Designing a minibinder against an SH3 domain-containing protein

The binder covers a patch of loops and strands on its target, an SH3 domain-containing protein. An exposed leucine lies there among polar and acidic side chains, facing helices 1 and 3 of the 94-residue binder.

Target sequence: MEYKVVKEYQDAPDSPIQVVTGEVLDFVEESDPKGDWANWVLCRGNNKQGWVPKQILDIDAGAVTVLEDYTAVEHSLKLGEQVVKIYELNGWIWCRKLDSSEQEAWAPLNHLVSI

Starting binder sequence: NNDDNTPAARERRERKRRGIIAVLRKLIRKLQRLQSTDPEVQELIRELETTLAELEEVARAAPPDAAEQDARLFREASRQRRAAIMIIFEAQQQ

Modelled complex:
């Protein structure tokens, strides 16, 4: 399924978190369940921090265990760009830009319309 | 780059295996706590238990074909983990 960018997105982090199955990190906070992007958890590890989908975390008393490999790399999006969705999670899509079929990354659904 | 038996490659596989073992144990426990009567959930628990036991044996025995066994078992575990994650998350939303 293809989407068109209708709102620019330039907030991609400089050092997106990457985590692997079985890794243990600190629980910092959970995203607002009534906000735009529910079901994300801010995790902190050795020299890294970032939001990870709650679905792939086992949360226990201030620690999280990663249940599946994950990378938080995001696209920068300009108006009118098009992307192909690979899958969707928690208000974001993992996707590839049509003008570059090799780079996969996250894009926020609230910046996109289906075409 | 098919250097599957270098010391570094072996160490990476061993770390990944340990991580997967730890996660499979957690997922089995969480699925059991659901006390589901769904035959598909019960079958998934058995599959996870079988994969876990085989991974534990690779870790214990360090067989000469560990890399080949890990490749198969990591793929099986990945499919099983994705199924378990979905079931557990849906149960938590209710």
């Amino acid at each position: 399924m293809e989407y068109k960018v209708v709102k620019e997105y330039q907030d991609a982090p400089d050092s997106p978190i990457q985590v692997v199955t079985g890794e243990v990190l600190d629980f910092v906070e959970e995203s607002d369940p009534k906000g735009d992007w529910a079901n994300w958890v801010l995790c902190r590890g050795n020299n890294k921090q970032g939001w990870v989908p709650k679905q792939i975390l086992d949360i226990d008393a201030g620690a999280v265990t990663v249940l599946e490999d994950y990378t938080a790399v995001e696209h920068s999006l300009k108006l009118g760009e098009q992307v192909v969705k690979i899958y969707e999670l928690n208000g974001w899509i993992w996707c590839r830009k049509l003008d570059s079929s090799e780079q996969e990354a996250w894009a926020p659904l609230n910046h996109l319309v289906s075409i | 780059n098919n250097d599957d038996n270098t010391p570094a490659a072996r160490e990476r596989r061993e770390r990944k295996r340990r991580g997967i073992i730890a996660v499979l144990r957690k997922l089995i426990r969480k699925l059991q706590r659901l006390q589901s009567t769904d035959p598909e959930v019960q079958e998934l628990i058995r599959e996870l238990e079988t994969t876990l036991a085989e991974l534990e044996e690779v870790a214990r025995a360090a067989p000469p074909d560990a890399a080949e066994q890990d490749a198969r078992l990591f793929r099986e575990a990945s499919r099983q983990r994705r199924a378990a994650i979905m079931i557990i998350f849906e149960a938590q939303q209710q």

Every structure and outcome here comes from computation, with no affinity measured. Each step makes a swap in the parent sequence, meaning the best design so far, and is compared with it.

1. Binder Ile20, in helix 1, only grazes target Thr21. Might the I20L variant be expected to bind more poorly? Result: Yes, poorer binding is expected. Leucine also grazes Thr21, but binder Arg81 loses its packing there and its salt bridge to target Glu68. The changed branching may unsettle that nearby arginine.

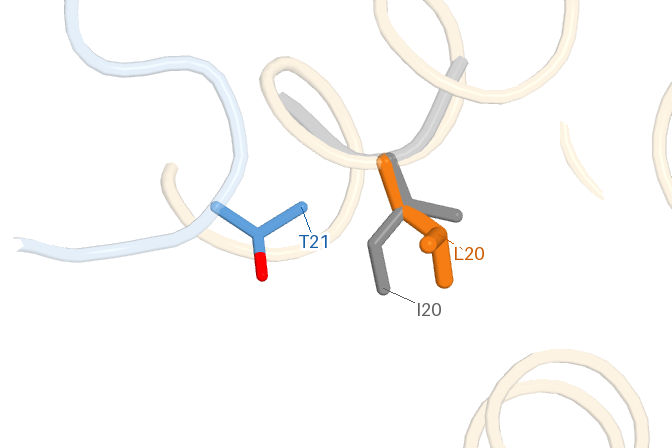
I20L beside target Thr21, with the old side chain gray, the new one orange and target residues blue. Dashes in these pictures mark polar contacts in a single prediction; the text counts only contacts that most of the models share.

2. Is I20Q, replacing the same lightly touching isoleucine, worth pursuing? Result: Not for binding, which is predicted to stay about the same. Glutamine still brushes target Thr21, and binder Arg82 now rests against target Glu68. So marginal a contact apparently does not require a hydrophobic side chain.

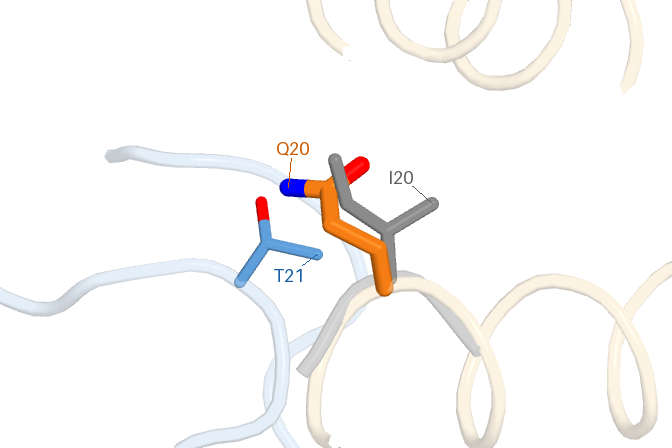
I20Q beside target Thr21.

3. Binder Lys26, in helix 1, lies against target strand residues Asp58 and Thr65 and forms a salt bridge with Asp58. Does K26Y tighten or loosen the modelled complex? Result: It loosens it greatly. Tyrosine hydrogen-bonds to Asp58 and packs against it and target Leu67, but leaves Thr65. Binder Leu27 loses Leu67, and binder Lys30 loses its salt bridge to Asp58, suggesting that the bulky ring displaces its neighbours.

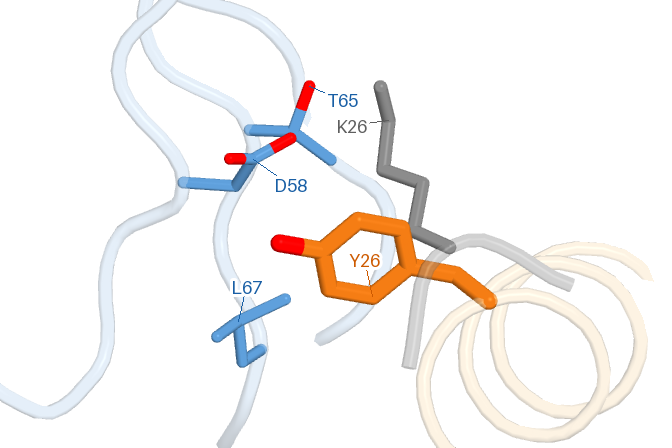
K26Y with target Asp58, Thr65 and Leu67.

4. Binder Arg82, in helix 3, makes only glancing contact with target Glu68. Might R82W be expected to weaken binding? Result: No; predicted binding improves. Tryptophan packs against target Ile56 and Glu68, and binder Ile20 settles onto target Thr21. The broad ring probably covers surface that the flexible arginine left unused. R82W joins the parent sequence.

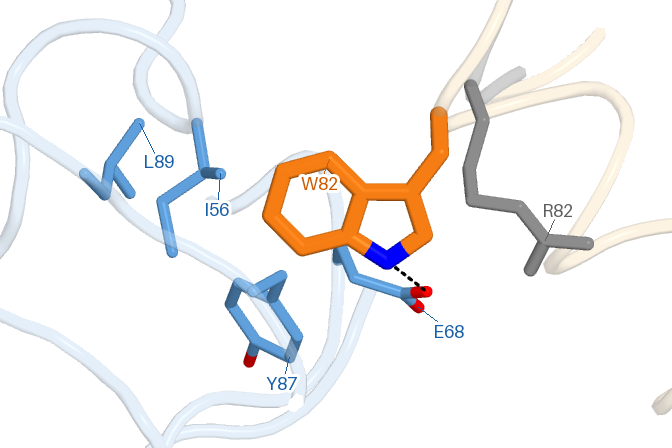
R82W with target Ile56, Glu68, Tyr87 and Leu89.

5. Binder Phe89, late in helix 3, rests on target Gln55. Is F89M worth pursuing? Result: No, it is predicted to bind worse. Methionine keeps the Gln55 contact, but a flexible chain may cover this loop less well than a flat ring.

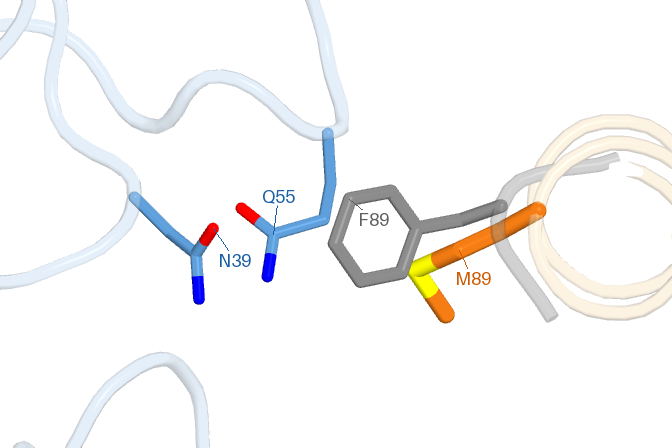
F89M with target Asn39 and Gln55.

6. Binder Lys26 pairs with target Asp58 and touches Thr65. In the model, does K26L tighten or loosen the complex? Result: Neither; it is essentially unchanged. Leucine packs on Asp58, giving up the salt bridge and Thr65. This suggests that tyrosine's cost came from its bulk more than from the missing charge.

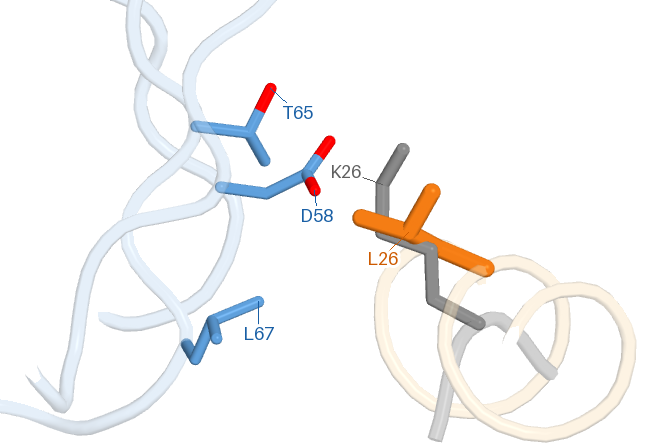
K26L with target Asp58, Thr65 and Leu67.

7. Might F89W, replacing the binder phenylalanine that lies on target Gln55, be expected to bind more poorly? Result: No; the model predicts better binding. Tryptophan keeps Gln55 and also reaches target Asn39 and Lys54. Its larger ring probably spans these loop residues, whose side chains offer packing surface despite their polar tips. The parent sequence now carries R82W/F89W.

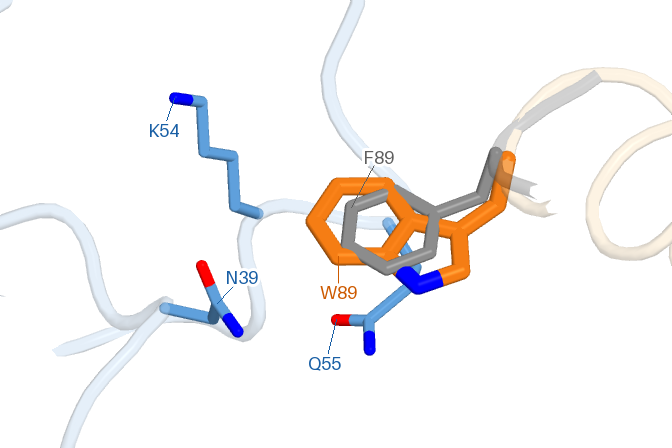
F89W with target Asn39, Lys54 and Gln55.

8. Binder Ile85, in helix 3, sits against target Gln55 and Leu67. Is I85N worth pursuing? Result: No, weaker binding is predicted. Asparagine retains Leu67 but loses Gln55. A smaller, polar side chain is probably a poor fit beside the hydrophobic leucine.

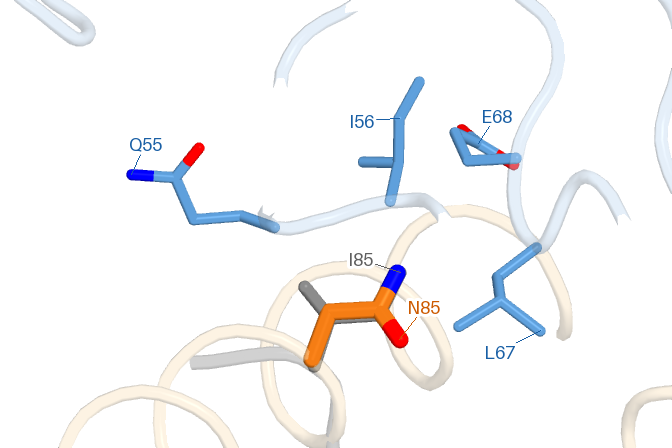
I85N with target Gln55, Ile56, Leu67 and Glu68.

9. Binder Arg46, in helix 2, has no lasting contact with the target. Does R46A tighten or loosen the modelled complex? Result: Neither; it stays much the same. Alanine makes no stable contact either, as fits a position away from the interface.

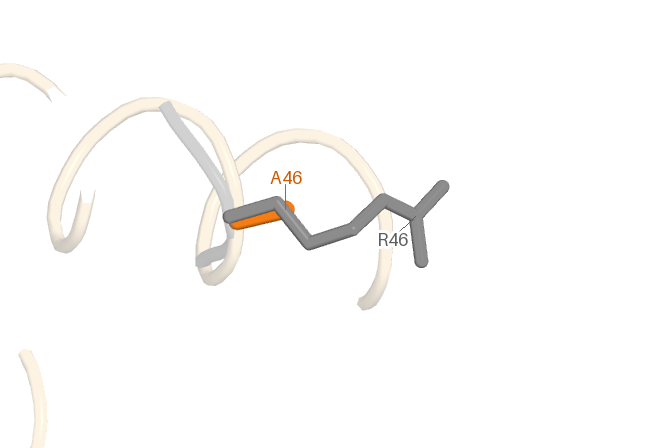
R46A, with no target residue near enough to be drawn.

10. Binder Leu27, in helix 1, packs against target Leu67. Might L27F be expected to bind more poorly? Result: Yes, far poorer binding is expected. Phenylalanine still meets Leu67, but binder Ile85 loses that contact and binder Lys26 no longer packs on target Asp58. The ring seems too large, perhaps prying both helices from their places.

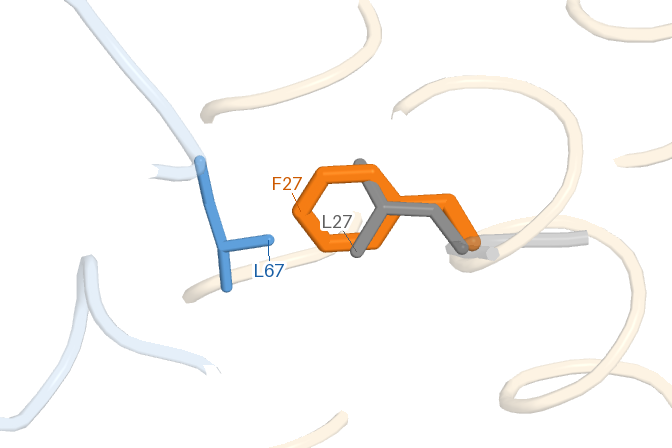
L27F beside target Leu67.

11. Binder Lys30, in helix 1, forms a salt bridge with target Asp58. Is K30M worth pursuing? Result: Not for binding; the prediction hardly moves. Methionine lies against Asp58 instead. Either packing compensates, or the charge pair contributes little, as is common near solvent.

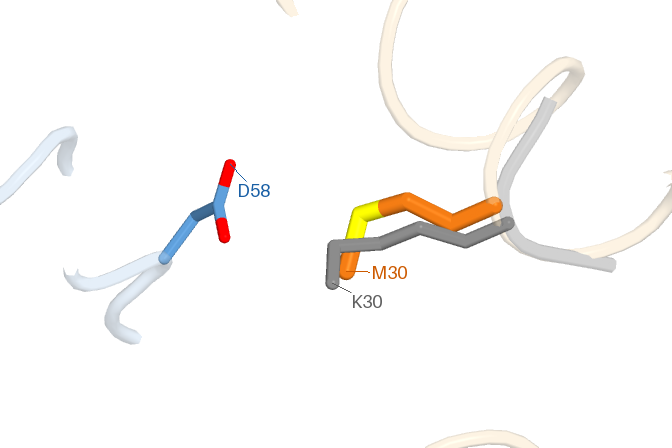
K30M beside target Asp58.

12. Binder Lys26 still contacts target Asp58 and Thr65 in the R82W/F89W parent sequence. Does K26L tighten or loosen this modelled complex? Result: Neither, as before. Leucine again packs on Asp58 alone, so the salt bridge looks dispensable with Trp89 present too.

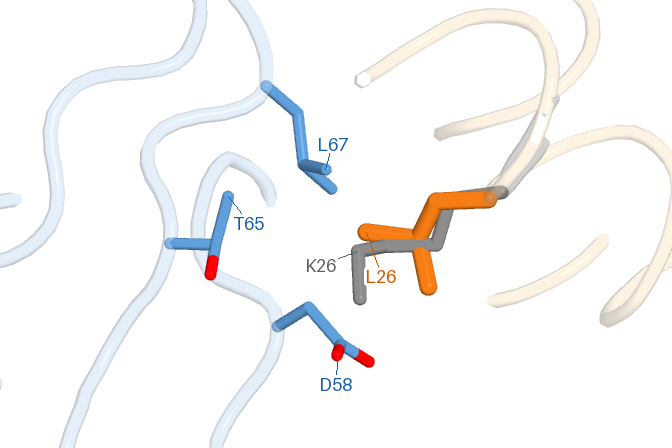
K26L with target Asp58, Thr65 and Leu67.

13. Might K26T, shortening the binder lysine that reaches target Asp58 and Thr65, be expected to weaken binding? Result: No; predicted binding is similar. Threonine scarcely reaches Asp58. Position 26 seems to tolerate lost contact much better than an added ring.

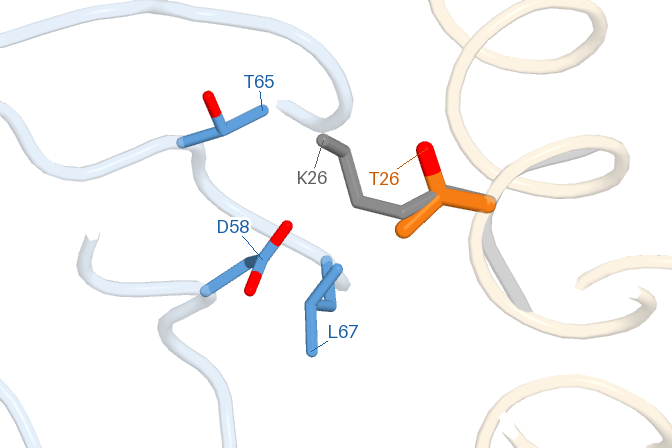
K26T with target Asp58, Thr65 and Leu67.

14. Binder Lys16, in helix 1, makes a salt bridge to target loop residue Asp69. Is K16L worth pursuing? Result: Not for binding, which is computed to be about equal. Leucine drops the bridge and leans on target Val20, plausibly trading one modest contact for another.

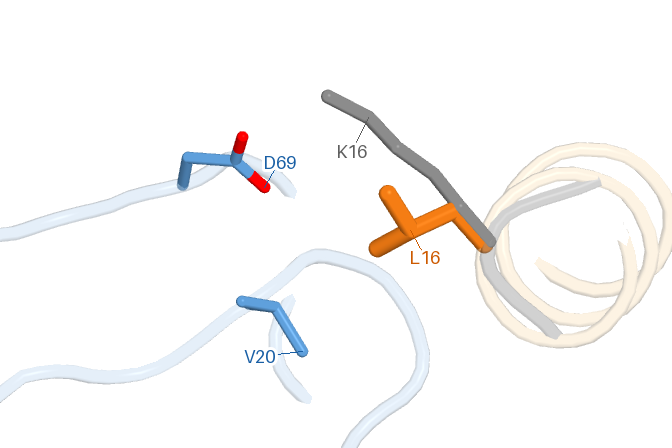
K16L with target Val20 and Asp69.

15. In the model, does L27Y, replacing the binder leucine that meets target Leu67, tighten or loosen the complex? Result: It loosens it severely. The variant cannot be placed reliably on the target, so its contacts are unknown. As with phenylalanine, crowding is a likely cause, and burying a hydroxyl could add to the cost.

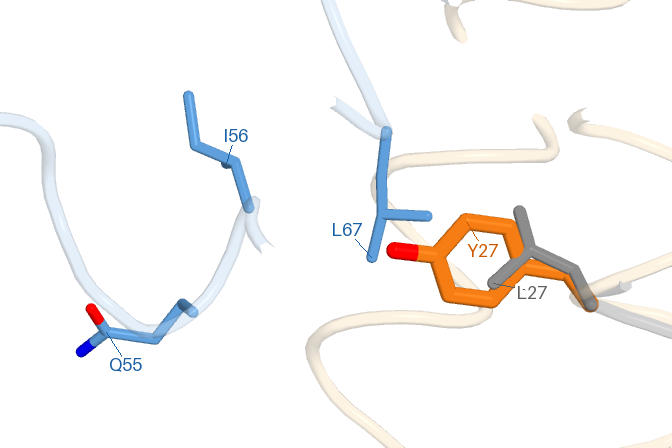
L27Y laid onto the earlier design's pose, with target Gln55, Ile56 and Leu67.

16. Binder Ser78, in helix 3, hydrogen-bonds to target Glu68. Might S78N be expected to bind more poorly? Result: Yes, the prediction is for weaker binding. Asparagine keeps a hydrogen bond to Glu68, but binder Lys16 loses its salt bridge to target Asp69, while binder Ile20 and Arg81 lose their packing and hydrogen bond, respectively, with target Thr21. The longer side chain may shift the binder slightly.

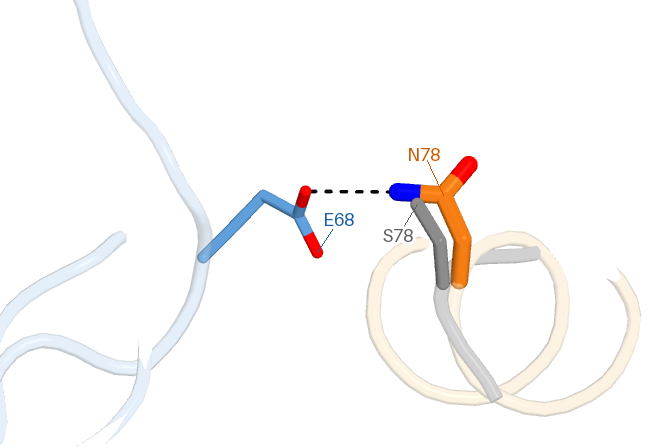
S78N beside target Glu68.

The best design is R82W/F89W, from steps 4 and 7. It is predicted to bind far better than the starting design, and its modelled interface is confident.

Final binder sequence: NNDDNTPAARERRERKRRGIIAVLRKLIRKLQRLQSTDPEVQELIRELETTLAELEEVARAAPPDAAEQDARLFREASRQRWAAIMIIWEAQQQ

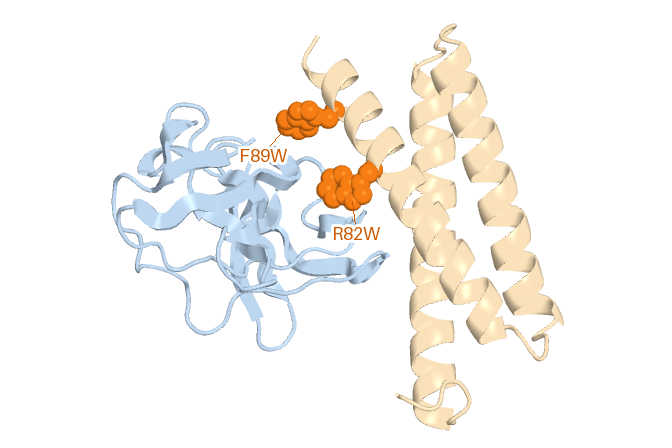
The whole final complex, with the target pale blue, the binder pale orange and the side chains that differ from the start as orange spheres.

What does this target want from a binder? The predictions favor a snug aliphatic centre, with binder Val23, Leu27 and Ile85 gathered on target Leu67. They also favor broad rings in helix 3: binder Trp82 packs on target Ile56 and Glu68, hydrogen-bonding to the latter, while binder Trp89 covers target Asn39, Lys54 and Gln55.

Polar support comes from small binder Ser78 at target Glu68 and from binder Arg81, which engages target Thr21, Glu68 and the Leu67 backbone. Val23 and Arg81 were never swapped, so their importance is inferred from contacts. Binder lysines 16, 26 and 30 can each give up a salt bridge with little predicted change, though they were only replaced singly.

The predictions argue against tyrosine at binder position 26, aromatic rings at 27, asparagine at 78 or 85, methionine at 89 and leucine at 20. Above all, they favor keeping extra bulk away from helix 1 where it meets target Leu67.